# Side-chain edits in a minibinder against UPF0340 protein CLOSBL4_0917

The target is the bacterial UPF0340 protein CLOSBL4_0917.

Target sequence: MKSFEELHQQAKMAAAELLEAAHVKAGQLMVVGCSSSEVVGKKIGTDSSLKAAQEIFSGIYEETQKRGIYLAAQCCEHLNRSLILPQEAAEKFHYEQVNVVPQPHAGGSFATTAYQTFEHPVAVEEIQADCGMDIGGTLIGMHLKRVAVPTRLSIDHIGEAILICARTRAKYVGGPRAHYDDRLM

Starting binder: SKDIKLEDFLFFLKSLAENGLANMLVTNIEASRQIKKYSKKEKKEVAKVLLEYYGQEYVDYYI

The predicted pose of the binder on its target:
Amino acid sequence: MKSFEELHQQAKMAAAELLEAAHVKAGQLMVVGCSSSEVVGKKIGTDSSLKAAQEIFSGIYEETQKRGIYLAAQCCEHLNRSLILPQEAAEKFHYEQVNVVPQPHAGGSFATTAYQTFEHPVAVEEIQADCGMDIGGTLIGMHLKRVAVPTRLSIDHIGEAILICARTRAKYVGGPRAHYDDRLM
Amino acid sequence: SKDIKLEDFLFFLKSLAENGLANMLVTNIEASRQIKKYSKKEKKEVAKVLLEYYGQEYVDYYI
């Protein structure tokens, strides 16, 4: 098992790599779903899962804060995979606030960490993020702008959890006669 | 974790895309595992559906 310091560094490096590969700009939005139990393995206690979530969150948050990118944390399926994000981001993107407070056992440790970290946290039901990290098979696809494009990084795990990342691109519209801007591919 | 018949899986992929839910595939680990289990011939059929409904990036990633 990776140490907590190693988990922090893995998450930080993955976030930096994705944000660069996806060409995400300041003021845009990243979604992260993280199963801390998958990260540490199922035989590890609740305290280890919470600490792992905290280290992964801090690593990712350092990179998004550095770049002026909003971070949204996905809750588990028990809370309908709702999102925890800063109030200012929800207002900017016109997301309607809903009422739920994540707990380690209902929402998950990662979303709980986000809720405890953001100065003005809110929950919303759905977002349209510009890129995303799925740590442990949390199914973040419903929260990505169309079209989500799977994006391979230099690493494919955070701890024991499978890491899948996505960028987004503009949807192609029109038929055989349409012309497209190659820079939007 | 059950093996899925190719025809049922192709129907799943088409249905997902036709209902505007294509993004749901991108982090679906079970779908990725199922694709890896298919034979080379079966993967060619998956690639055709992925190309038509999802785009070349999905073919490159899953196949």

None of these binders has been made or tested; all structures and binding effects are predictions.

## 1. Val26Leu

Val26Leu is predicted to bind worse than the starting binder, which remains the template for further edits. In binder helix 2, valine rests against target Ala148 and Pro150. Leucine keeps Pro150 but trades Ala148 for Ile164 and Ala166. Next door, binder Thr27 loses its hydrogen bonds to target Asp134 and the Ile140 backbone, and its contact with Ile164, suggesting that the longer side chain displaces it.

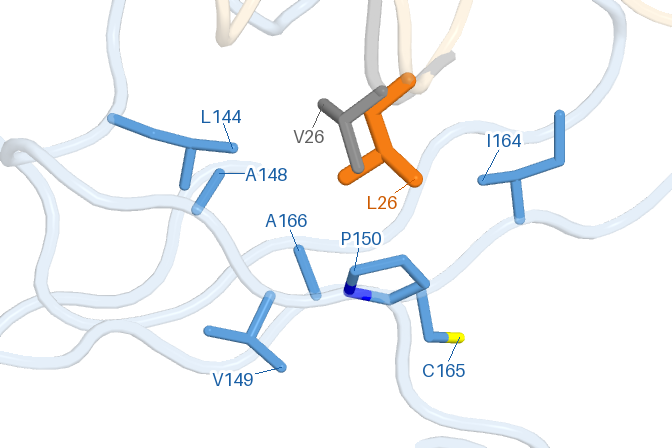
Val26Leu near target Ala148, Pro150, Ile164 and Ala166, with the old side chain gray, the new one orange and target residues blue. Dashes in these pictures mark polar contacts in a single prediction; the text counts only contacts that most of the models share.

## 2. Ile29Met

With Ile29Met, predicted affinity is about the same, and the template stays. Isoleucine in binder helix 3 touches target Gly137 and Ile162, while the flexible methionine keeps only Ile162. Binder Val26 gains contact with target Val149, which may offset the loss.

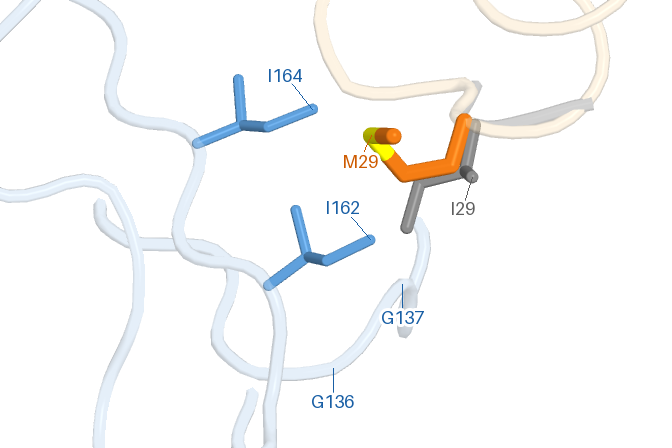
Ile29Met with target Gly137 and Ile162.

## 3. Tyr61Glu

Tyr61Glu is expected to hurt binding greatly and is dropped. The tyrosine, in binder helix 5, lies against target Pro150 and Arg152 and forms a backbone hydrogen bond with the latter. The variant has no reliable modelled placement. Although glutamate could in principle pair with arginine, it probably cannot replace the ring's broad packing surface.

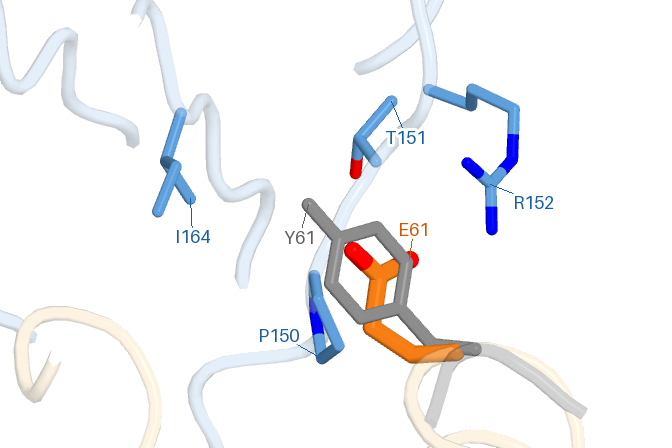
Tyr61Glu laid onto the template's pose, with target Pro150 and Arg152.

## 4. Tyr54Ser

Predicted affinity is lower with Tyr54Ser, so the tyrosine stays. From binder helix 4 it only grazes target Arg169. Serine makes a backbone hydrogen bond with that residue, and binder Glu57 gains a salt bridge to target Arg167. These gains do not explain the decline; the ring may support the binder's own fold.

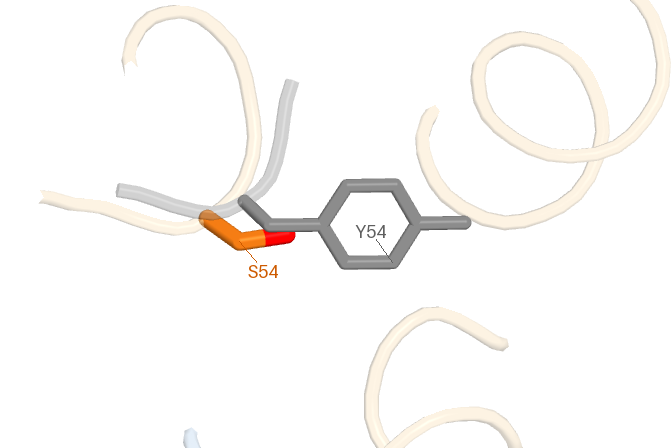
Tyr54Ser, with no target residue close enough to be drawn.

## 5. Met24Gln

Met24Gln is predicted to boost binding, and this variant becomes the template. Both side chains, in binder helix 2, lie against target Met142. Elsewhere, binder Glu57 gains packing against target Arg169, while binder Asn23 loses touch with target Gly141. A polar amide may suit a partly exposed position, but the contacts offer no clear cause.

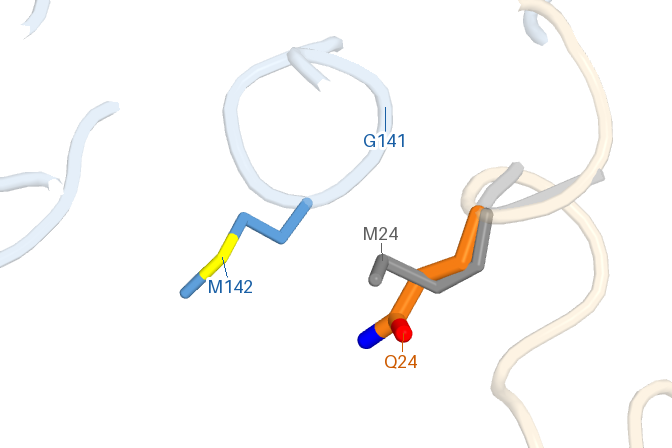
Met24Gln with target Gly141 and Met142.

## 6. Asn23Tyr + Thr27Arg

Asn23Tyr + Thr27Arg is predicted to bind far worse and is discarded. In the template, Asn23 of helix 2 hydrogen-bonds to the backbone of target Leu144, Lys145 and Ala148. Thr27, in the following loop, bonds to target Asp134 and nestles against Ile140 and Ile164. The variant cannot be placed with confidence. Bulky replacements probably disrupt these close polar fits, though either edit could be responsible.

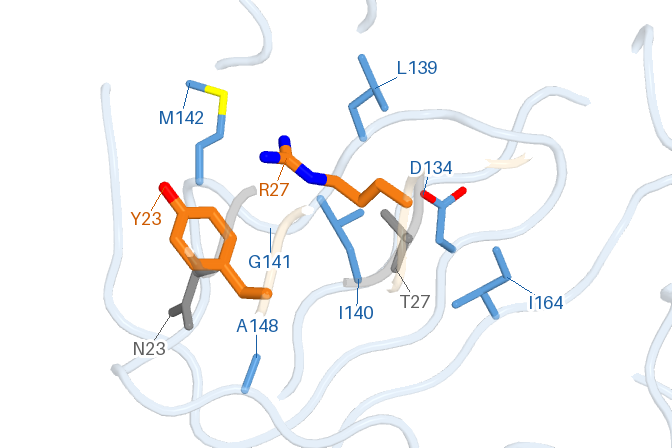
Asn23Tyr + Thr27Arg with target Asp134, Ile140, Ala148 and Ile164.

## 7. Tyr54Trp + Tyr58Arg

Tyr54Trp + Tyr58Arg is expected to diminish binding sharply, leaving the template unchanged. Binder Tyr54 is peripheral, but Tyr58 in helix 5 covers target Ala148 and Pro150 and hydrogen-bonds to the Ala148 backbone. No dependable arrangement emerges for the variant. Arginine seems ill suited to this nonpolar patch near target Arg167 and Arg169, but the larger tryptophan may also contribute.

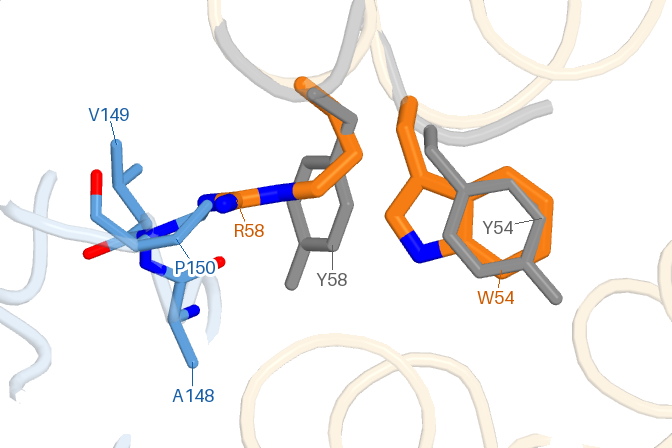
Tyr54Trp + Tyr58Arg laid onto the template's pose, with target Ala148, Val149 and Pro150.

## 8. Arg33Ile

Arg33Ile is predicted to bind worse and is not kept. The arginine in binder helix 3 brushes target Ile162, whereas isoleucine makes no lasting contact. Binder Ile29 gains target Ile164, but Val26 loses target Ala148, and Thr27 loses both Ile164 and its hydrogen bond to Asp134. The cost therefore seems indirect, arising from a shift of the neighboring binder residues.

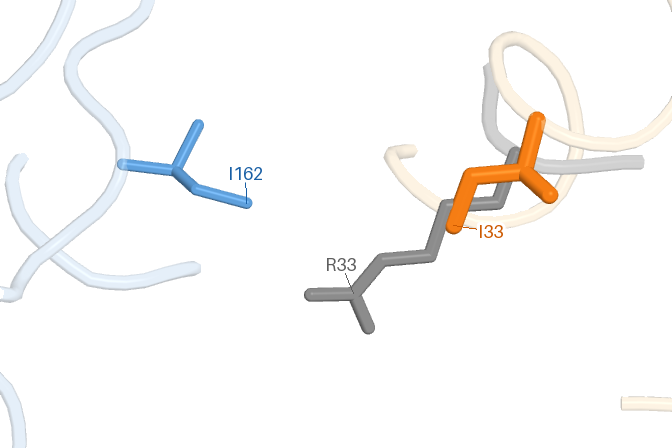
Arg33Ile with target Ile162.

## 9. Glu57Asn + Tyr58Phe

For Glu57Asn + Tyr58Phe, predicted affinity is much lower, and both edits in helix 5 are dropped. Asparagine still touches target Val149 but replaces the salt bridge to Arg169 with a hydrogen bond. Phenylalanine keeps target Pro150 but, lacking the hydroxyl, loses the bond to the Ala148 backbone, along with packing there. Binder Asn23 regains target Gly141. The lost charge and hydroxyl are both plausible causes, and this variant cannot separate them.

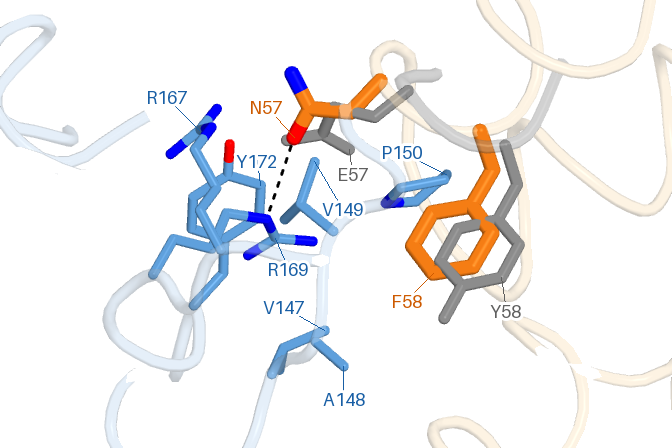
Glu57Asn + Tyr58Phe with target Ala148, Val149, Pro150 and Arg169.

## 10. Asn23Gly + Val26Leu + Ile29Phe

Asn23Gly + Val26Leu + Ile29Phe is expected to hurt binding severely, so the template stands. How this variant would sit is uncertain. Glycine removes the amide that reaches the target backbone around Leu144, leucine repeats an edit that was unfavorable alone, and phenylalanine adds bulk beside target Gly137 and Ile162. Lost hydrogen bonds and crowding may compound each other.

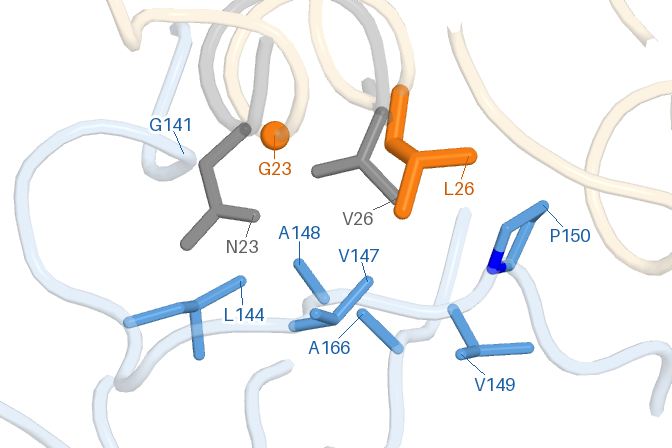
Asn23Gly + Val26Leu laid onto the template's pose, with target Leu144, Ala148, Pro150 and Ala166.

## 11. Ile29Val + Glu30Gly + Tyr61Phe

Ile29Val + Glu30Gly + Tyr61Phe is predicted to bind better, and all three edits enter the template. In helix 3, the smaller valine retains target Gly137 and Ile162, while position 30 has no persistent contact before or after. Phenylalanine preserves tyrosine's interactions with target Pro150 and Arg152 and adds Ile164. Binder Tyr58 gains target Val149, while Glu57 loses its packing against target Arg169. Closer nonpolar packing may explain the improvement, but no single edit can be credited.

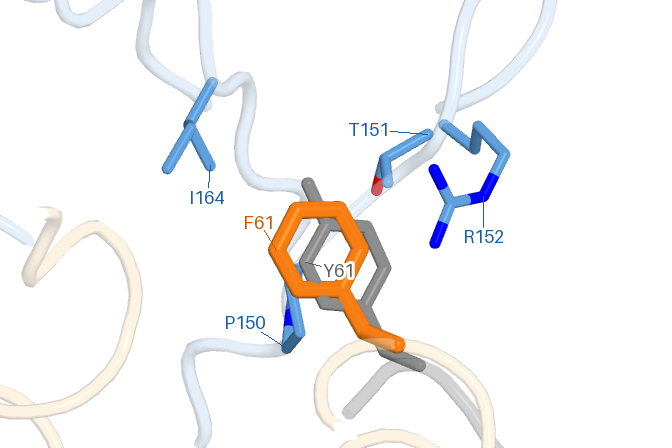
Tyr61Phe with target Pro150, Arg152 and Ile164.

## 12. Ser32Leu + Gln56Lys

Predicted affinity is higher with Ser32Leu + Gln56Lys, which becomes the template. Serine in binder helix 3 has no regular target contact, whereas leucine just reaches target Ile164. Position 56, in helix 5, stays clear of the target, although neighboring Glu57 again packs against target Arg169. Leucine might extend the nonpolar surface or steady its helix, but such small contact changes leave the cause open.

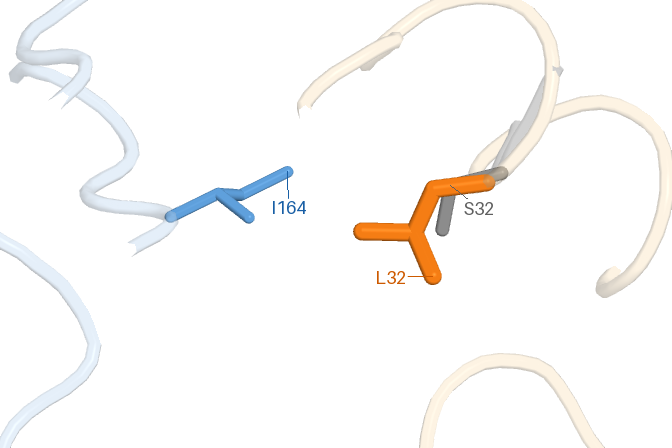
Ser32Leu with target Ile164.

## 13. Gln24Asn

Gln24Asn leaves predicted binding essentially unchanged, and glutamine is retained. In this template, either amide only skims target Gly141 and Met142 from binder helix 2. With so little contact, shortening the side chain appears to matter little.

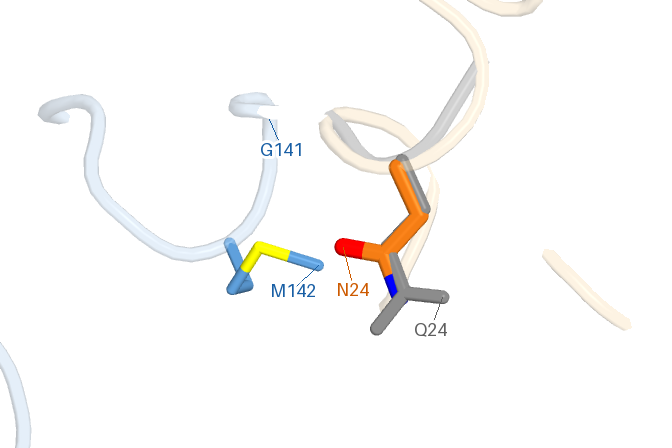
Gln24Asn with target Gly141 and Met142.

## 14. Val26Leu + Thr27Tyr

Val26Leu + Thr27Tyr is predicted to diminish binding greatly and is set aside. Binder Val26 now fits against target Ala148, Val149, Pro150 and Ala166, with Thr27 beside it bonding to target Asp134. The variant finds no convincing position on the target. Enlarging both residues probably overfills the site, consistent with the earlier cost of leucine alone.

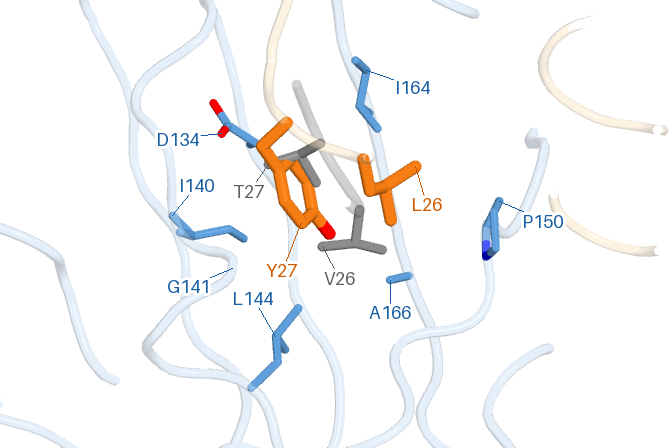
Val26Leu + Thr27Tyr with target Asp134, Ile140, Pro150, Ile164 and Ala166.

## 15. Glu57Val + Tyr58Ile

Glu57Val + Tyr58Ile is expected to hurt binding badly, and the template is kept. Binder Glu57 forms salt bridges with target Arg167 and Arg169, while Tyr58 lies along target Ala148, Val149 and Pro150 and bonds to the Ala148 backbone. The variant's placement is unresolved. Neither replacement can supply those polar interactions, and both branch at the beta carbon, which may also weaken helix 5.

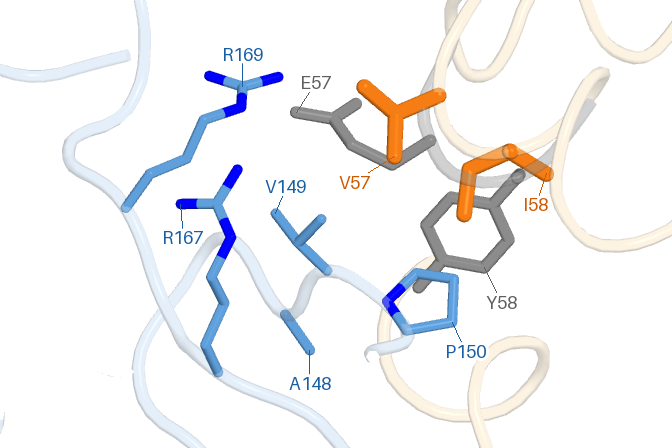
Glu57Val + Tyr58Ile with target Ala148, Val149, Pro150, Arg167 and Arg169.

## What the target asks of a binder

The best design is variant 12, carrying Met24Gln + Ile29Val + Glu30Gly + Ser32Leu + Gln56Lys + Tyr61Phe. It is predicted to bind far better than the starting binder, with a confidently modelled interface.

Final binder: SKDIKLEDFLFFLKSLAENGLANQLVTNVGALRQIKKYSKKEKKEVAKVLLEYYGKEYVDFYI

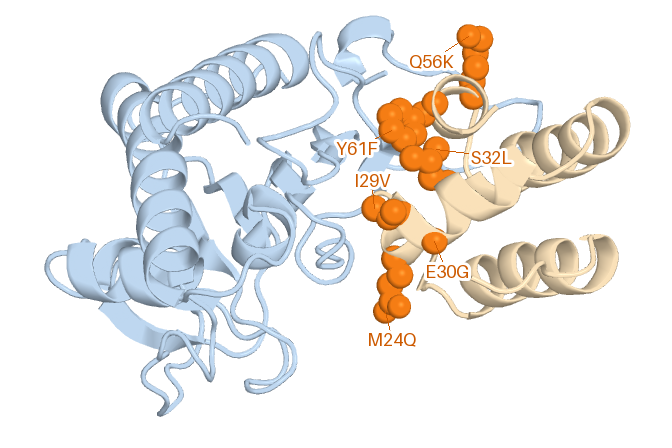
The final complex, with the target pale blue, the binder pale orange and side chains that differ from the start as orange spheres.

The predictions favor compact side chains in one stretch of the binder: Asn23 for the target backbone at Leu144, Lys145 and Ala148, Val26 for the patch around Pro150, and Thr27 for Asp134. Binder Asn28 touches target Leu139, and position 29 accepts valine, isoleucine or methionine against target Ile162. At the margin, an amide suits binder position 24.

In helix 5, they favor an acid at position 57 facing target Arg167 and Arg169, tyrosine at 58 with its hydroxyl available to the target backbone, and an aromatic ring at 61 against target Pro150 and Arg152. The support for binder positions 23, 27, 57 and 58 rests on contacts and combined edits.

The predictions disfavor extra bulk at binder positions 26 and 27, glutamate at 61, and removing the charge at 57 together with the hydroxyl at 58. They also caution against treating lightly contacting residues as spare, since both Arg33Ile and Tyr54Ser lower predicted affinity.